User: The target is interleukin-18-binding protein isoform X1 from Spea bombifrons.

Target sequence: MPVAQPASSWSGQGRLGNFYLYVLLIAYSCIGPHVEALKDQPKILYPENHTTITVDREKDFKLSCIAESTWPRFNIVYWLADNNFIENAFPDERVREVPETRNNSHSTTARVATSLVFSEIKPADLNTNFTCVIADPSGVDITHVTLKKPCPAEEVAE

Starting minibinder: MSEKLEELLDEFIEEMAEVFSKKNGNPISSKKFARRFAKKILKLVSELVPEEETEKVLKLIIEIIENSKSPEQIIQKSLLYLAAIEALQ

Reply: The structures and effects described here come from a prediction model, and real binding may differ.

User: In the binder's second helix, Lys40 forms a salt bridge with target Glu100, hydrogen-bonds to Asn75's backbone, touches Ile76 and sits near the like-charged Arg102. Is the Lys40Leu mutant predicted to bind more tightly?

Reply: No, predicted binding is essentially unchanged, so the starting design remains the parent. Leucine keeps only the Ile76 contact. Binder Arg36 trades target Glu87 for Glu100, which, along with relief from Arg102, may offset the losses.

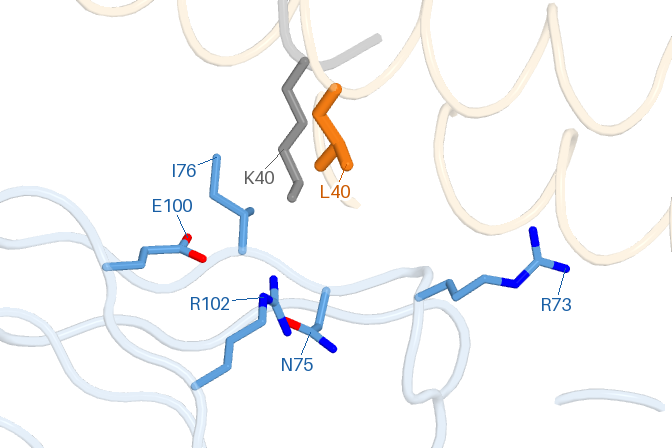
Lys40Leu near target Asn75, Ile76, Glu100 and Arg102, with the old side chain gray, the new one orange and target residues blue. Only one of the repeated predictions is pictured each time, with dashes for its possible hydrogen bonds; some don't hold up in repeat predictions, and the text doesn't count them.

User: Binder Phe33, in helix 2, rests against target Tyr78, Phe85 and Glu87, while Leu60, in helix 3, touches target Leu21. Should I expect Phe33Leu + Leu60Ala to boost binding?

Reply: Yes, a boost is predicted, and this mutant becomes the parent. Leu33 keeps Phe85 and Glu87, and Ala60 has no lasting target contact. The binder shifts, bringing its Asn24, Phe37 and Ile75 against target Asn88, Phe85 and Ile76, respectively. Smaller side chains may let it settle better, though neither substitution can be credited alone.

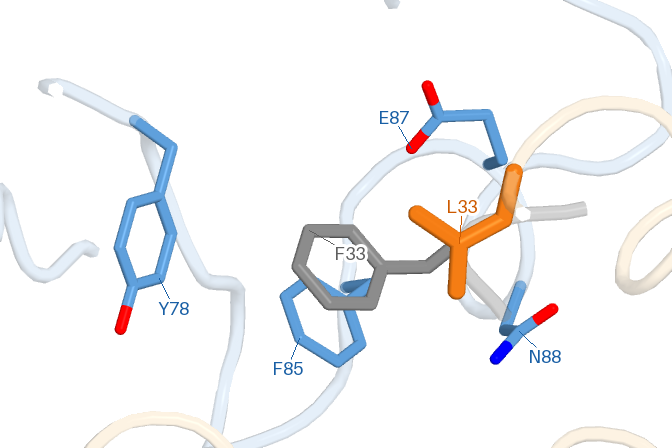
Phe33Leu beside target Tyr78, Phe85, Glu87 and Asn88.

User: Ser30, in binder helix 2, only grazes target Asn88. Is Ser30Gly predicted to make a worse binder than the parent?

Reply: Yes, it is predicted to bind worse. Gly30 makes no stable contact, binder Leu33 loses target Glu87, and Phe37 loses Phe85. Binder Gln76 also loses its hydrogen bond to the backbone of target Asp136. Glycine's flexibility may loosen the helix.

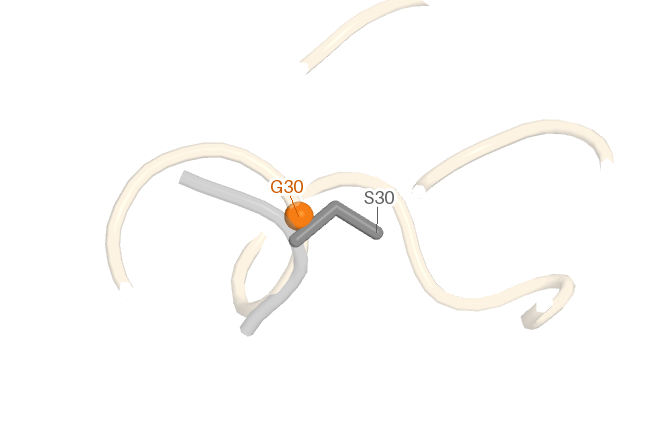
Ser30Gly, with the old binder superimposed on the new pose and no target residue near enough to draw.

User: Binder Leu8 and Phe12, in helix 1, both lie against target Trp10. Tell me whether Leu8Val + Phe12Trp leaves predicted binding better or worse.

Reply: Worse, in the model. Neither replacement holds Trp10, and the binder's Gln76 again loses target Asp136. Valine may be too short and tryptophan too bulky for this spot, but their effects cannot be separated.

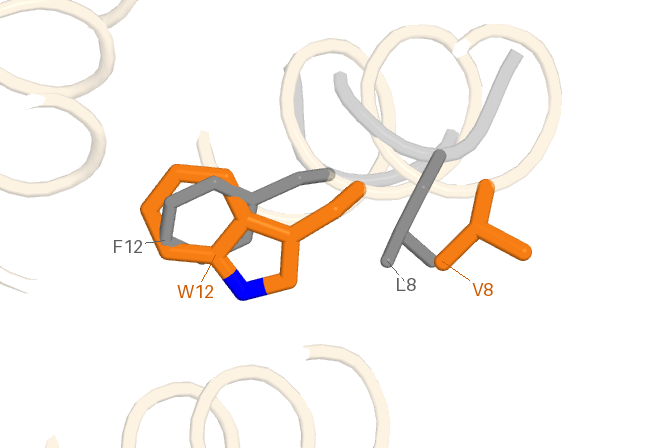
Leu8Val + Phe12Trp, with the old binder overlaid on the new pose and no target residue within drawing range.

User: In binder helix 3, Lys59 also touches target Trp10, while Ile64 has no consistent partner in this parent. Does Lys59Met + Ile64Ala give better predicted affinity?

Reply: No, computed affinity is poorer. Met59 lets go of Trp10, and the binder moves. Its Ala64 and Lys77 now meet target Tyr28, but its contacts from Asn24 to Asn88 and from Gln76 to Asp136 disappear. The gains apparently fail to cover the losses.

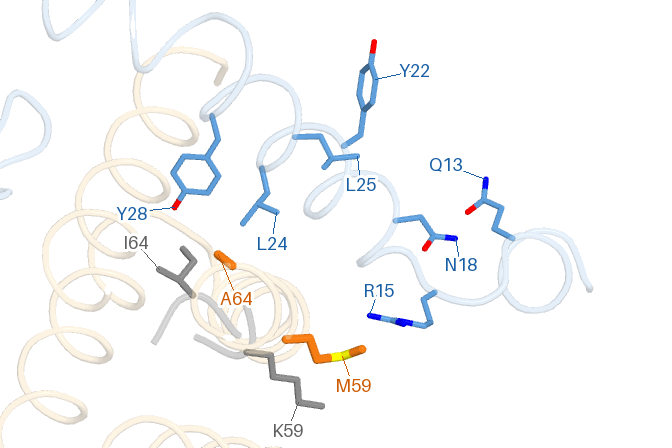
Lys59Met + Ile64Ala, with target residues including Gln13, Leu24, Leu25 and Tyr28.

User: Binder Asn67, in helix 3, has no regular target contact, and Leu82, in helix 4, leans on target Phe74. Would you expect Asn67Ala + Leu82Arg to help engagement?

Reply: No, it should hinder engagement severely, and the model cannot place the binder reliably. A charged arginine may disrupt the nonpolar packing around Phe74, although Asn67Ala could contribute.

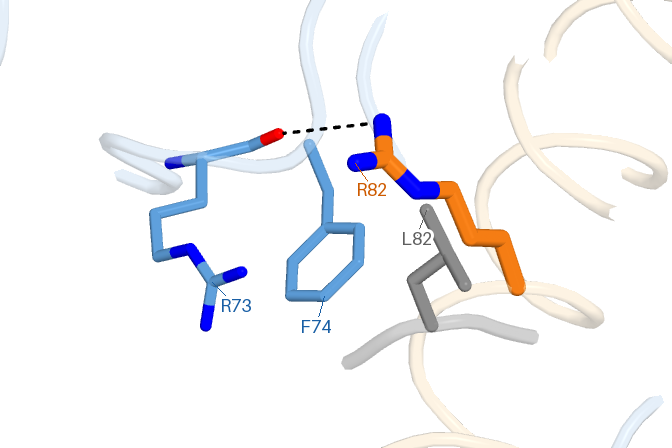
Leu82Arg with target Arg73 and Phe74.

User: Leu44, in binder helix 2, also touches target Phe74. Is the Leu44Gln mutant predicted to bind more tightly than the parent?

Reply: No, predicted binding is far weaker. Gln44 hydrogen-bonds to the backbone of target Arg73 but abandons Phe74, and the shifted binder loses contacts with target Asn88 and Asp136. The new bond seems a poor exchange for hydrophobic cover over the ring.

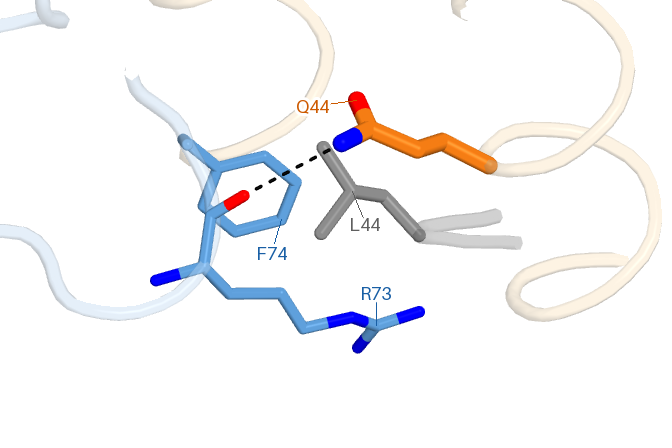
Leu44Gln next to target Arg73 and Phe74.

User: In the current parent, binder Lys40 still pairs with target Glu100. Should I expect Lys40Gln to boost binding?

Reply: No, expect a decline. Gln40 touches target Ile76 but forms no salt bridge, and binder Leu79 loses target Ala135. Leucine was tolerated here in the earlier parent, where binder Arg36 took over Glu100, so the cost may come from losing the charge pair without a replacement.

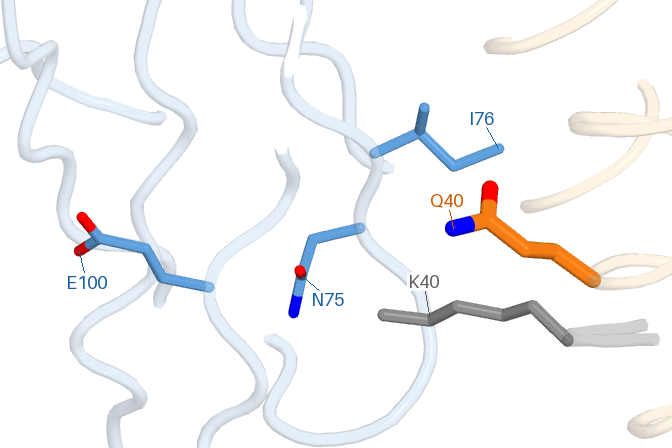
Lys40Gln near target Asn75, Ile76 and Glu100.

User: Binder Phe12 contacts target Trp10, and Leu79, in helix 4, nestles among target Phe74, Asn75, Ile76, Ala135, Asp136 and Pro137. Is the binder predicted to be worse after Phe12Gln + Leu79His?

Reply: Yes, its computed binding is much worse. Gln12 loses Trp10, His79 loses Ala135 and Asp136, and the pose changes. Both sites probably prefer nonpolar side chains, though either substitution could account for the drop.

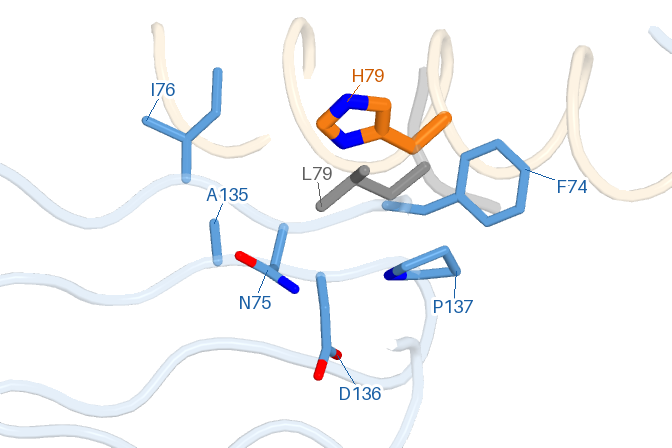
Leu79His among target Phe74, Asn75, Ile76, Ala135, Asp136 and Pro137.

User: Lys56, in binder helix 3, makes no persistent target contact. Does Lys56Gln leave predicted binding better or worse?

Reply: Better, according to the model, so it joins Phe33Leu and Leu60Ala in the parent. Gln56 merely brushes target Asn18, too little to explain the gain. Removing a positive charge may help indirectly.

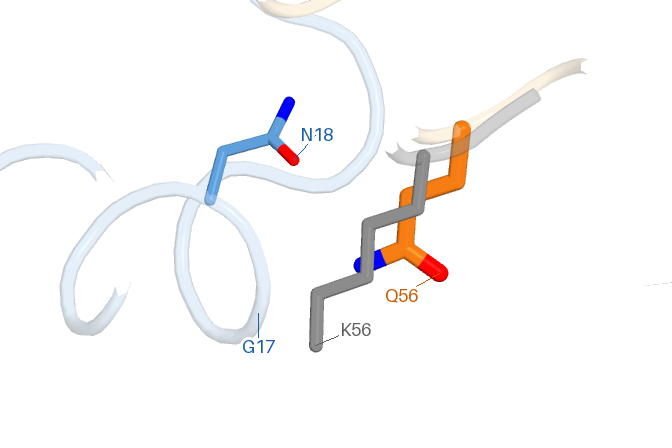
Lys56Gln near target Gly17 and Asn18.

User: Binder Ser30 lightly touches target Asn88 in this new parent too. Does Ser30Gly give better predicted affinity here?

Reply: No, predicted affinity is far poorer. Gly30 has no lasting contact, and the binder shifts. Its Phe12 and Glu15 leave target Trp10, and its Lys32 loses a salt bridge with target Glu93. A decline in both parents suggests that serine matters through helix shape.

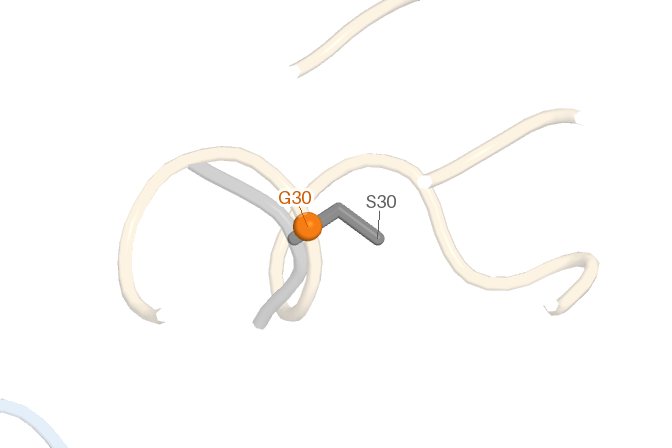
Ser30Gly, with the old binder aligned to the new pose and no target residue close enough to show.

User: Leu80, in binder helix 4, lies against target Tyr28 and Pro137. Would you expect Ser30Gly + Leu80Gln, which also replaces that serine near Asn88, to help engagement?

Reply: No, it should hinder engagement greatly. Gly30 skims Asn88, while Gln80 leaves Tyr28 and hydrogen-bonds to target Glu36 and the Pro137 backbone. The binder moves, and its Phe12 and Glu15 lose target Trp10. Ser30Gly alone already causes a large predicted drop, so the glutamine evidently fails to rescue it, but its own effect is unclear.

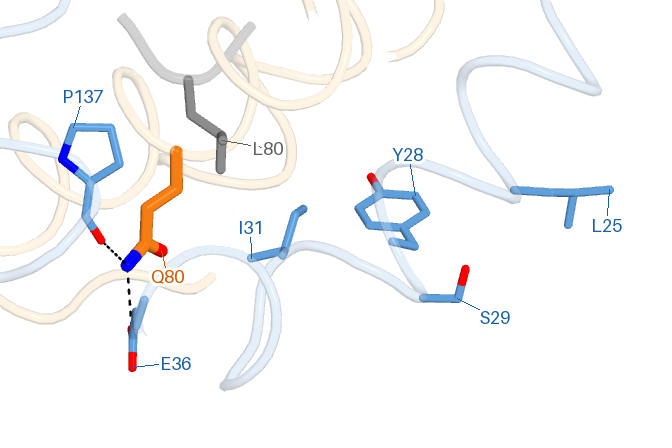
Leu80Gln with target residues including Tyr28, Glu36 and Pro137.

User: Binder Leu33 contacts target Phe85 and Glu87, and Leu80 contacts target Tyr28 and Pro137. Is the Leu33Phe + Leu80Asp mutant predicted to bind more tightly than the parent?

Reply: No, modelled binding is weaker. The restored Phe33 keeps both partners, but Asp80 loses both of its own and sits near the negatively charged target Glu36. In the altered pose, binder Phe37 also leaves Phe85. Repulsion and lost packing are plausible causes, though the reversion may share the blame.

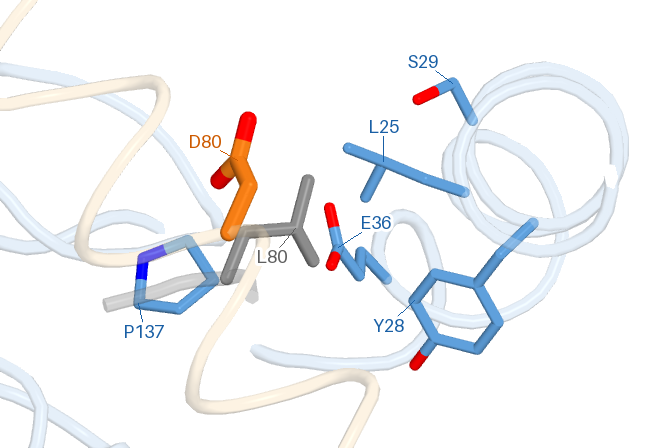
Leu80Asp with target residues including Tyr28, Glu36 and Pro137.

User: Glu53, in binder helix 3, has no stable contact with the target. Should I expect Glu53Gln to boost binding?

Reply: No, expect a steep decline. Gln53 has no stable target contact either, yet binder Phe12 and Glu15 lose target Trp10, and the contacts around target Asn88 rearrange. Nothing at position 53 itself explains this, though its charge might stabilize the binder's fold.

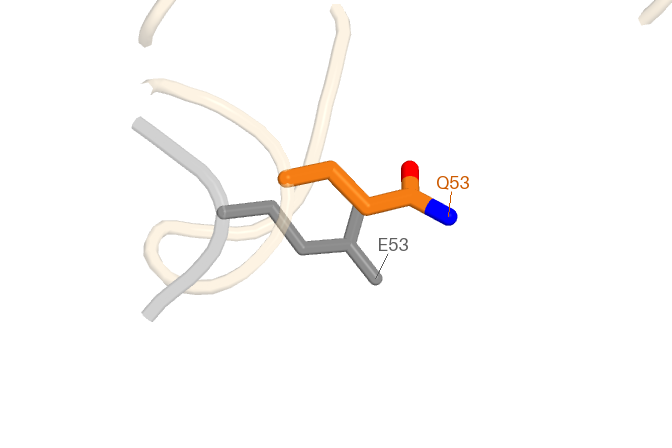
Glu53Gln, with no target residue near enough to draw.

User: Binder Lys40 touches target Ile76 and pairs with Glu100, while Glu53 has no target partner. Is Lys40Gln + Glu53Gln predicted to bind worse than the parent?

Reply: Yes, far worse in the prediction. Gln40 keeps only Ile76, Gln53 gains nothing, and the shifted binder's Phe12, Glu15 and Leu58 lose target Trp10. Glu53Gln alone may be enough to cause this, so the lost salt bridge's share is uncertain.

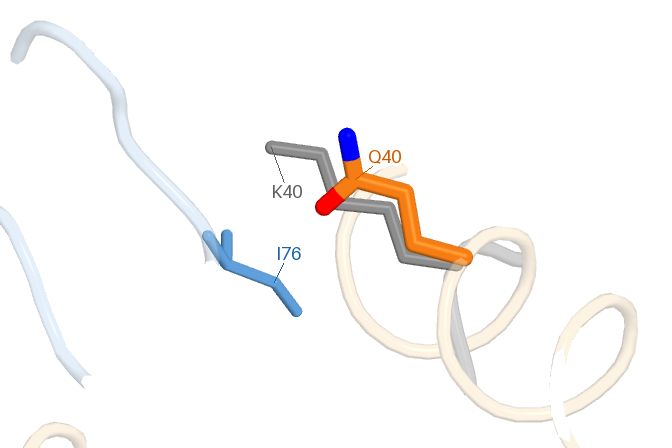
Lys40Gln beside target Ile76, with the old binder superimposed on the new pose.

User: Which design comes out best overall?

Reply: The Phe33Leu + Leu60Ala + Lys56Gln mutant, which has a confidently modelled interface and better predicted binding than the start.

Final sequence: MSEKLEELLDEFIEEMAEVFSKKNGNPISSKKLARRFAKKILKLVSELVPEEETEQVLKAIIEIIENSKSPEQIIQKSLLYLAAIEALQ

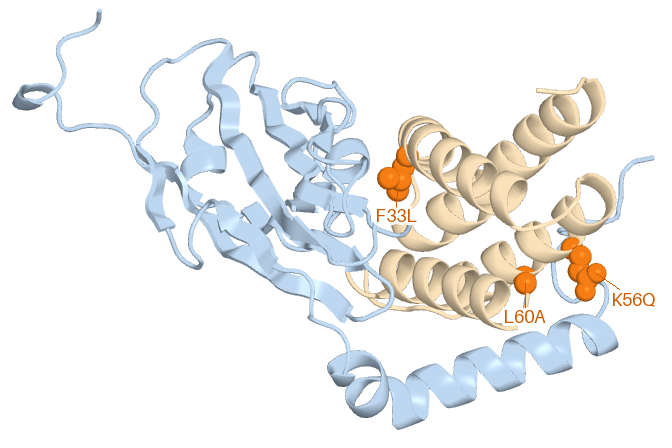
The final complex, with the target pale blue, the binder pale orange and the side chains that differ from the start as orange spheres.

User: What does this target want from a binder?

Reply: The predictions favor a nonpolar core built from binder helices 2 and 4. Leu44, Leu48, Leu79, Leu82 and Ala83 cover target Phe74, and Leu79 and Leu80 meet target Pro137. Binder Leu33 and Phe37 contact target Phe85, while Leu8, Phe12, Leu58, Lys59 and Ile62 gather around target Trp10. Support for hydrophobic character is clearest at position 44, since the other positions tested among these change only in combination.

Around that core, the model favors complementary charges. Binder Lys32, Arg36 and Lys40 face target Glu93, Glu87, Glu97 and Glu100, and binder Glu47 and Glu86 face target Arg73. Binder Gln76 adds hydrogen bonds to the backbone of target Asp136 and Pro137.

The predictions also favor the Leu33 and Ala60 pair, Gln56, and keeping Ser30 and Glu53, although 30, 53, 56 and 60 make little or no direct contact. They argue against glycine at 30, glutamine at 40, 44 or 53 and, more tentatively, an acid at 80 or polar replacements at 12, 79 and 82.